Interviewer: What is the target?

Designer: It is a pentapeptide repeat-containing protein from Prochlorothrix hollandica, or possibly one domain of it. Proteins of this family typically coil their repeats into a right-handed, four-sided helix of beta strands.

Interviewer: Where does the binder sit on it?

Designer: The binder, a nanobody, sits near the target's N-terminus. The site combines a helical stretch, from A8 to E20, with the loop residues A22 to D25, plus N42. It is a mixed surface: A8, I11 and I16 are greasy, R12 and K18 are positive, and E20 and D25 are negative.

Interviewer: Here are the two starting sequences, numbered straight along each chain rather than by an antibody scheme.

Target: MRFEPVPAEAIRNLSILKAERACVDCNLRNISLKRANFSGVNLEGSNLQTANLAEAVFDNANLSGTNLKYSYLKQISLETSQLVNADLTQANLYEANLKGADLSYATLRSTNLNKANLRDANLTGADLSMTYLRDANLINANLSGVKLCNTVLPDGKVSYEGC

Starting nanobody: QVQLQESGGGLVQAGGSLRLSCAASGSTLRLVGMDWDRQAPGKQRELVATIATTGFIIYADSVKGRFTISRDNAKNTVYLQMNSLKPEDTAVYYCNAKYKIGRGRYTSYWGQGTQVTVSS

Predicted complex (target, then binder):
Amino acid sequence: MRFEPVPAEAIRNLSILKAERACVDCNLRNISLKRANFSGVNLEGSNLQTANLAEAVFDNANLSGTNLKYSYLKQISLETSQLVNADLTQANLYEANLKGADLSYATLRSTNLNKANLRDANLTGADLSMTYLRDANLINANLSGVKLCNTVLPDGKVSYEGC
Amino acid sequence: QVQLQESGGGLVQAGGSLRLSCAASGSTLRLVGMDWDRQAPGKQRELVATIATTGFIIYADSVKGRFTISRDNAKNTVYLQMNSLKPEDTAVYYCNAKYKIGRGRYTSYWGQGTQVTVSS
């Protein structure tokens, strides 16, 4: 299996992120923060493509406008985080805690959200096309304007709404 | 204008030691971190070590246990103590200084490099 190395600039930015708890528009591709606690960090606009954040805590973090494509987010905690306009295309959010998170206008195409907790989440205008939501908790989630084309709903049925 | 003054390079036999230093000057902005990179002939530039002003450090796996990065905050100076040097450590070593320019925003300046040559 081919593995791309972590870019040197991403390692430098990770050092700064750990020290300053903020890195706006930073290249953080391929970094690993598995199981780390980064509650409240500001990563607005940063590139986290293919990053491994599994089991990390990012509660109350600002991840608005981030590139999270192809990231490994299994069991991440993103409670009350900001993910406005984030790109989560093909991310793995299996069993993620997104309670109260703001995912408005996020791209969640082909994202694995099975068993995720989205209670009280804001999904206004999000693109959930081809997303997997089996057994996800959507109680009190705001689904205004969402796209559900080919989306696996919490009960396992497939929606074709917005196709 | 930010200036980075690297020193301490030279020729050393395998098993020997060198100490690099790099002093950053010329900015009123807050220095948040300093790094050492290296580039060997025919190879891509690689990170050697980074140190944040808070003291947080990351080393490349190839130098762990042999190199020590440290800093003097009062002088905005970073050091790289290189012990147990191997011929594969031969490279130009570059200093970087990273400054805060806004909330969560940083800019970097690079030195001109200092040659380290390790003979077998």

Designer: Keep in mind that all the structures and all the effects on binding discussed here are computed, and none has been measured.

Interviewer: Start with N96E+G104M. What do those CDR3 residues do beforehand?

Designer: In the parent, N96 makes only marginal contact with the target's R12, while G104 pairs backbone to backbone with the target's V24. With both mutations, the variant ranks far worse, so the parent stays. Neither new side chain gets a placement the model trusts. An acid near R12 sounds attractive on charge alone, yet that expectation doesn't pay off here, and the contacts can't say which mutation does the harm.

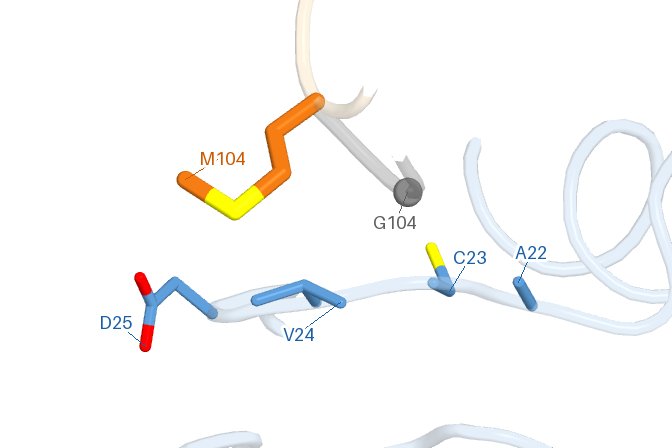
G104M in close-up, with the old side chain in gray, the new one in orange and the target's A22, C23, V24 and D25 in blue. The close-ups each come from a single predicted structure, whose polar contacts are dashed; the text counts only contacts that most of the models share.

Interviewer: What about R105F, on its own?

Designer: R105, also in CDR3, lies against the target's V24 and forms a salt bridge with its D25. The modelled interface deteriorates with phenylalanine, and the parent is kept. F105 still rests on V24 but has no charge to offer D25, which is the likely reason. The binder's K100 picks up a salt bridge with the target's E20, but that evidently doesn't compensate.

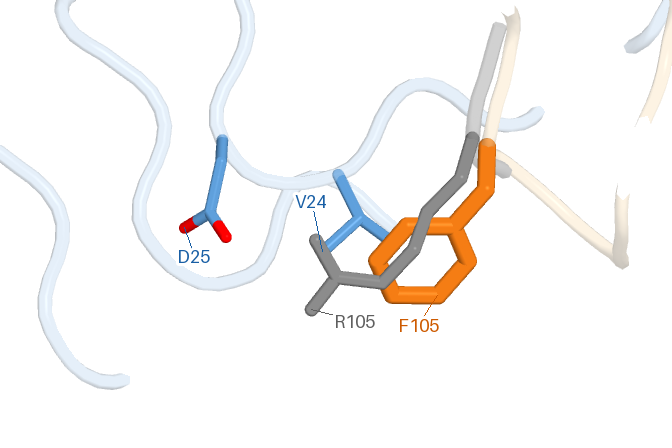
R105F beside the target's V24 and D25.

Interviewer: And D35N+R105P?

Designer: D35, in CDR1, packs against the target's R12 and bridges to it by charge; R105 has the V24 and D25 contacts just described. The result is a large predicted loss, and the parent is unchanged. Neither replacement is placed with confidence. Both mutations remove a charge that faces an opposite charge on the target, which probably matters, though their shares can't be separated.

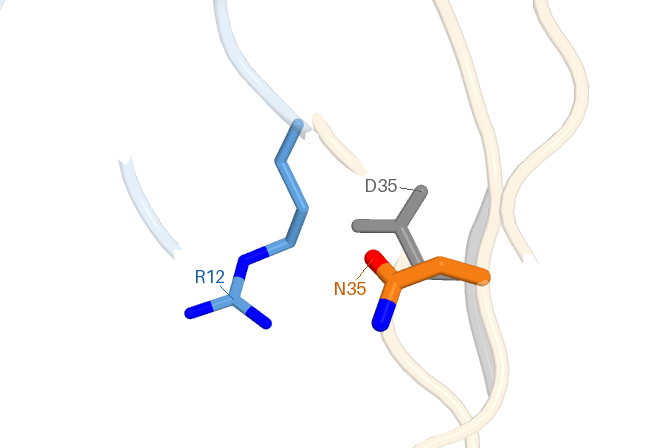
D35N next to the target's R12.

Interviewer: Then V32N+Y106W. What is at stake there?

Designer: V32, in CDR1, sits on the target's I16. Y106, in CDR3, covers I16, E20 and C23 and hydrogen-bonds to the backbone of A22. Predicted binding is strongly reduced, so this variant is dropped. The model finds no dependable position for either new residue. One plausible factor is that asparagine is a poor match for greasy I16, but the tryptophan could be equally to blame.

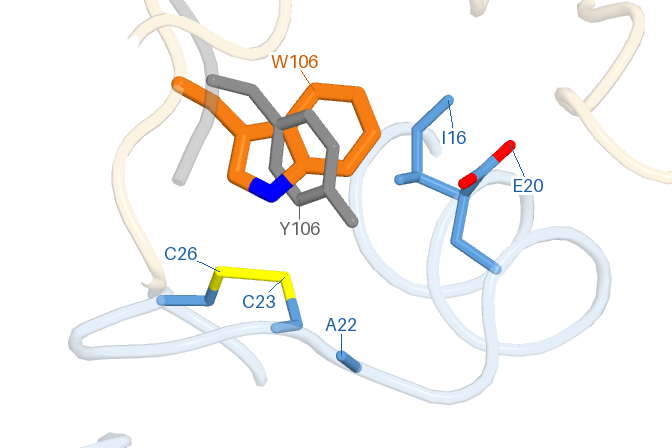
Y106W, laid onto the parent's pose, with the target's I16, E20, A22, C23 and C26.

Interviewer: Now K98Q.

Designer: K98, in CDR3, hydrogen-bonds to the target's N13 and packs against I16. Here the variant ranks better and becomes the new parent. Q98 gives up the N13 bond and lies against R12 and I16 instead. A neutral side chain may simply sit more easily beside positive R12 than a lysine does. Nearby, the binder's Y106 now hydrogen-bonds to E20, at the cost of its A22 bond and its C23 packing, and V32 moves off I16.

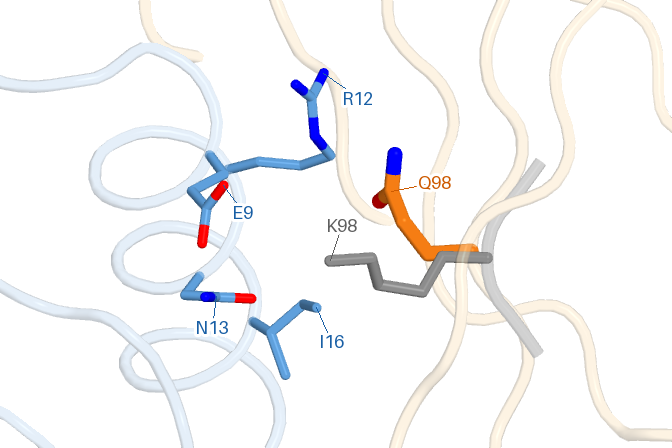
K98Q with the target's E9, R12, N13 and I16.

Interviewer: On that parent, I58T+G104D.

Designer: I58, in CDR2, packs on the target's I11 and S15, and G104 has only its backbone pairing with V24. The modelled interface improves, and this pair is carried forward. T58 hardly reaches I11, and the binder's F56 loses S15. D104, however, keeps the backbone pairing, packs on A22 and V24, and gains a hydrogen bond to N42. The new polar contact is the likelier source of the gain, but this variant alone can't prove it.

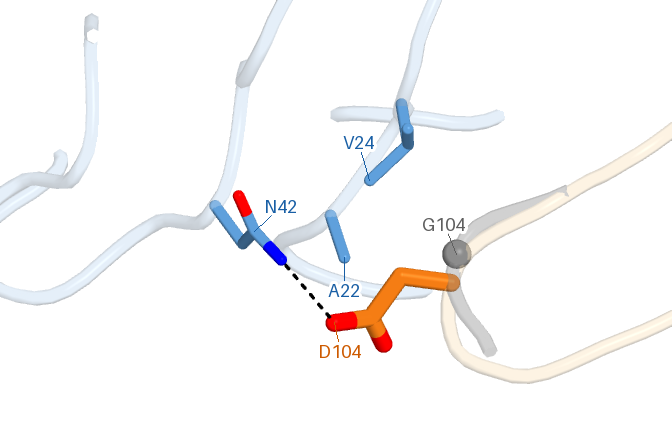
G104D with the target's A22, V24 and N42.

Interviewer: N96E comes back, this time as N96E+R105N.

Designer: By now N96 packs properly on the target's R12, and R105 still holds V24 and D25. This variant ranks far worse and is set aside. Neither new residue has a reliable modelled position. Asparagine carries no charge to pair with D25, which fits the earlier loss with R105F, but the contribution of N96E remains unresolved.

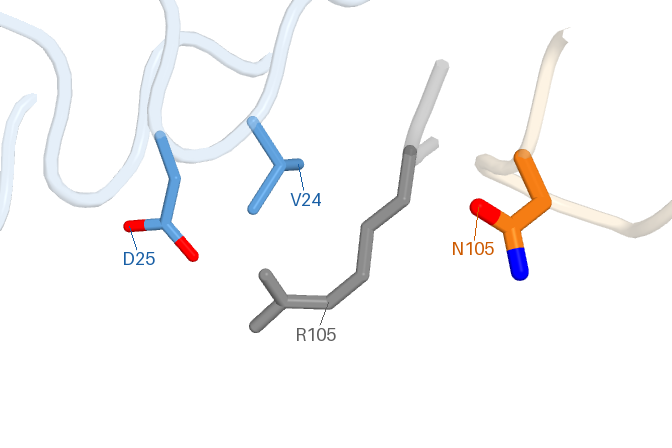
R105N beside the target's V24 and D25.

Interviewer: D35Q+R105K keeps the positive charge at 105. How does that fare?

Designer: Beforehand, D35 packs on and bridges to R12, while R105 does the same two jobs at V24 and D25. There is a large predicted loss, and the parent remains. K105 retains both of its predecessor's contacts, whereas Q35 still touches R12 but has lost the salt bridge. That points towards position 35 as the weak spot, without proving it. Around it, the binder's L47 comes off A8, and Q98 trades its packing on R12 for a hydrogen bond to that residue's backbone.

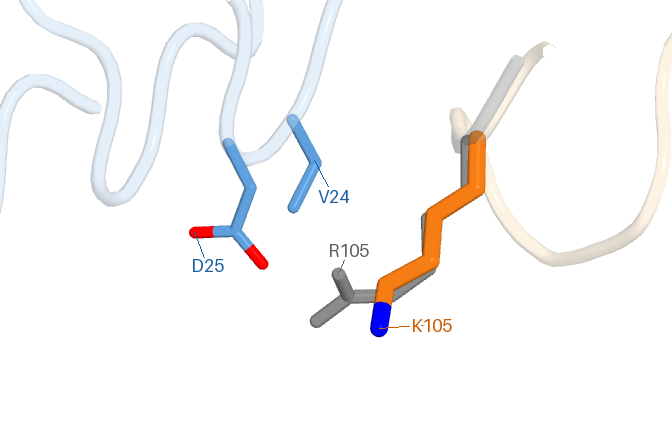
R105K with the target's V24 and D25.

Interviewer: D104G undoes one earlier mutation by itself.

Designer: Yes, and D104 has the V24 backbone pairing, the packing on A22 and V24, and the N42 hydrogen bond to lose. Predicted binding is greatly reduced, so D104 stays. Only the backbone pairing survives in G104. This is the cleanest comparison at the position: the aspartate side chain itself appears to matter, probably through its contacts with A22, V24 and N42.

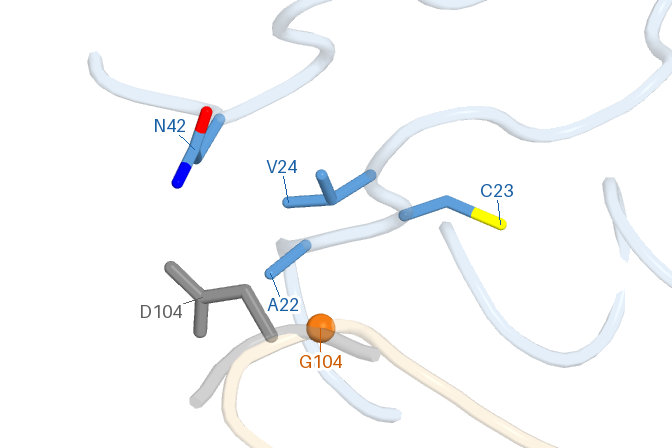
D104G with the target's A22, C23, V24 and N42.

Interviewer: What if the side chain there is large, as in D104W+Y106R?

Designer: D104 has the contacts we just listed, and Y106 packs on I16, E20 and C23 while hydrogen-bonding to E20. The variant ranks far worse, and the parent holds. Neither W104 nor R106 is modelled with confidence. Arginine could in principle attract E20, but it lacks the tyrosine's aromatic ring, and tryptophan lacks the aspartate's charge. Which loss dominates is unknown.

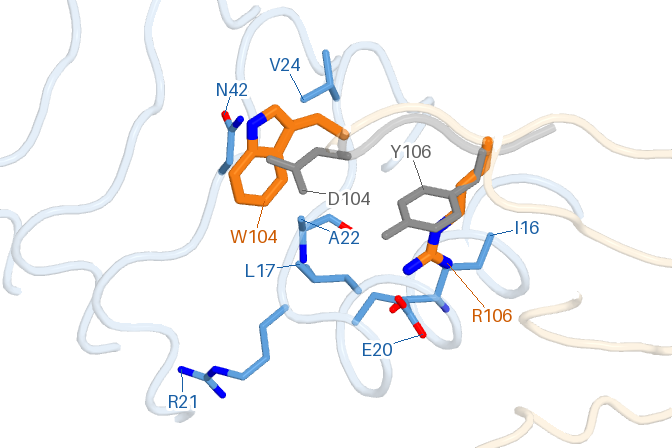
D104W and Y106R, laid onto the parent's pose, with the target's I16, L17, E20, R21, A22, V24 and N42.

Interviewer: T58I+K100S restores an earlier residue and changes another.

Designer: T58 only grazes the target's I11, and K100 has no lasting contact with the target. This one brings a predicted gain and becomes the parent. I58 again packs on I11 and S15, and the binder's F56 returns to S15. S100 touches nothing consistently, so the restored greasy contact is the more visible explanation, though K100S may contribute in a way the contacts don't show.

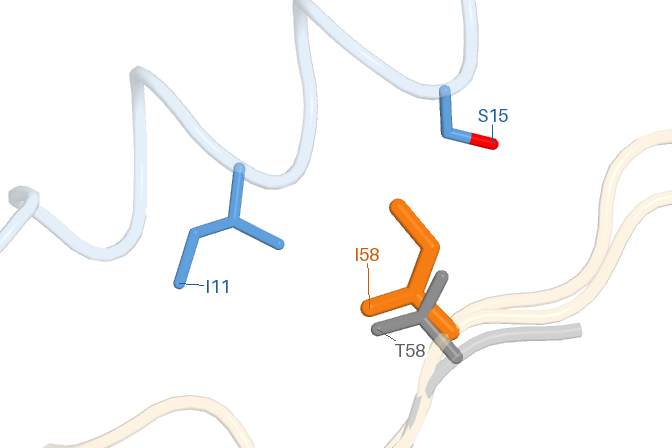
T58I with the target's I11 and S15.

Interviewer: R30K+F56L looks conservative.

Designer: It does. R30, in CDR1, forms a salt bridge with the target's E20, and F56, in CDR2, packs on S15 and K18. Even so, the modelled interface deteriorates, and the parent is retained. K30 keeps the salt bridge and L56 keeps both packing contacts, but the binder's Y106 loses its hydrogen bond to E20. Leucine also lacks phenylalanine's flat aromatic face, which may count, but the two mutations can't be told apart.

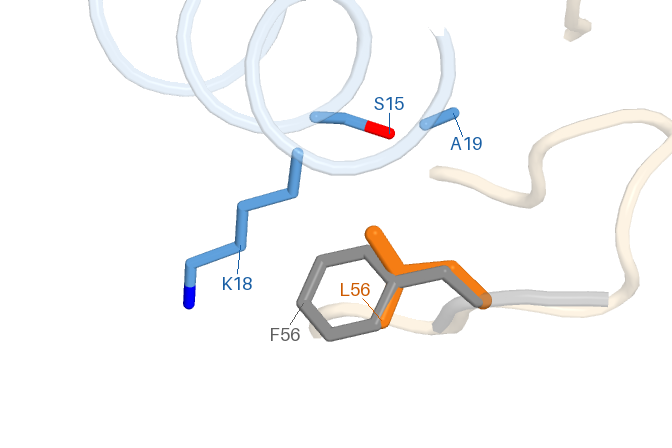
F56L with the target's S15, K18 and A19.

Interviewer: And T54D+D104H?

Designer: T54, in CDR2, packs on the target's A19, and D104 has its usual set at A22, V24 and N42. The pair ranks worse and is not adopted. Oddly, D54 still packs on A19, and H104 keeps every contact of the aspartate while adding packing on N42. The only listed loss is the binder's I58 coming off S15, so the contacts don't really explain the result.

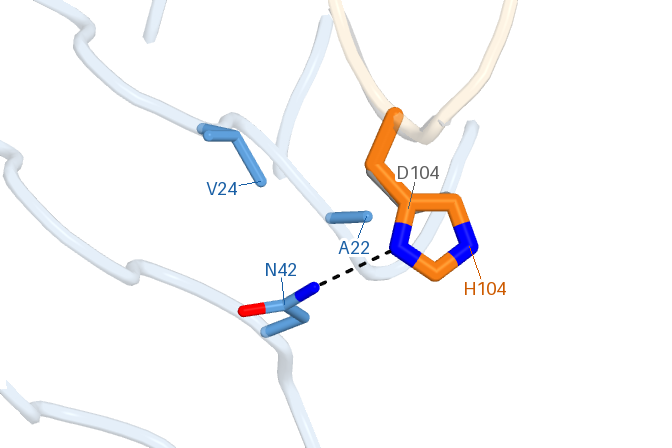
D104H with the target's A22, V24 and N42.

Interviewer: F56N+Y106E swaps two aromatics for polar residues.

Designer: F56 covers S15 and K18, and Y106 covers I16, E20 and C23 with a hydrogen bond to E20. The consequence is a large predicted loss, and the parent stands. Neither replacement settles into a trustworthy pose. A glutamate at 106 would bring negative charge towards the target's negative E20, a likely problem, but losing the ring at 56 may hurt too.

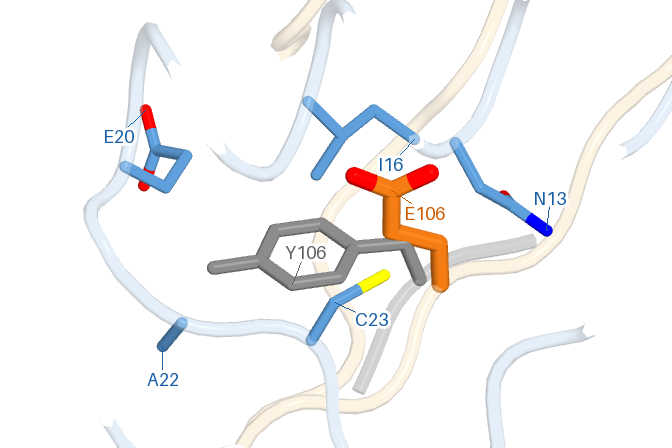
Y106E, laid onto the parent's pose, with the target's N13, I16, E20, A22 and C23.

Interviewer: R30K+F56H keeps a ring at 56. Does that help?

Designer: The old contacts are R30's salt bridge with E20 and F56's packing on S15 and K18. Predicted binding is reduced, and the parent is kept. K30 holds the salt bridge, but H56 touches only K18, and Y106 again loses its hydrogen bond to E20. Histidine is smaller and more polar than phenylalanine, which may explain the lost packing. R30K is present here too, so it shares the suspicion.

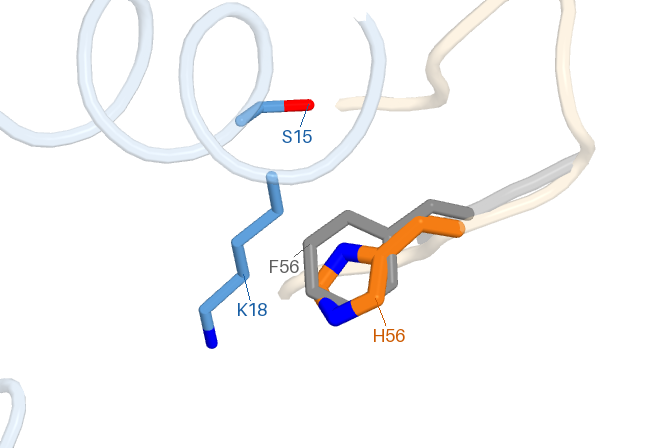
F56H with the target's S15 and K18.

Interviewer: So which design is best overall?

Designer: The parent from T58I+K100S. Relative to the start it carries K98Q, K100S and G104D, with I58 back in place, and it is predicted to bind far better than the starting design.

Best design: QVQLQESGGGLVQAGGSLRLSCAASGSTLRLVGMDWDRQAPGKQRELVATIATTGFIIYADSVKGRFTISRDNAKNTVYLQMNSLKPEDTAVYYCNAQYSIGRDRYTSYWGQGTQVTVSS

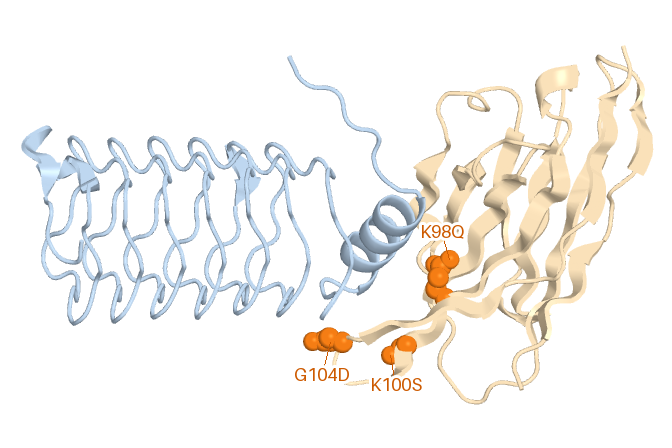
The whole complex, with the target in pale blue, the binder in pale orange and the side chains that differ from the start as orange spheres.

Interviewer: What does this target want from a binder?

Designer: The predictions favor matching its charges first. Around R12 they favor an acid at 35, since both neutral replacements come with large losses, though always alongside a mutation at 105. D37 also bridges to R12 but is never varied. At 105, facing D25, a positive charge looks important: phenylalanine alone costs binding, while lysine keeps the contacts but is tested only with D35Q.

At 104, aspartate is favored. Glycine is clearly worse by itself; methionine, tryptophan and histidine also fare worse, but only in company. At 98, neutral glutamine beats lysine beside R12.

The greasy side needs bulk: isoleucine at 58 over I11 and S15, and phenylalanine at 56 over S15 and K18. Tyrosine at 106 suits the patch around I16 and E20, and every replacement there does badly, though never alone. The evidence at 56 and 58 is likewise shared with other mutations.

What to avoid, on these predictions, is neutralizing a paired charge, putting an acid at 106 near E20, or placing glutamate at 96, which appears only in variants that lose badly. And a preserved contact is no guarantee: R30K and D104H both keep theirs in variants that rank worse.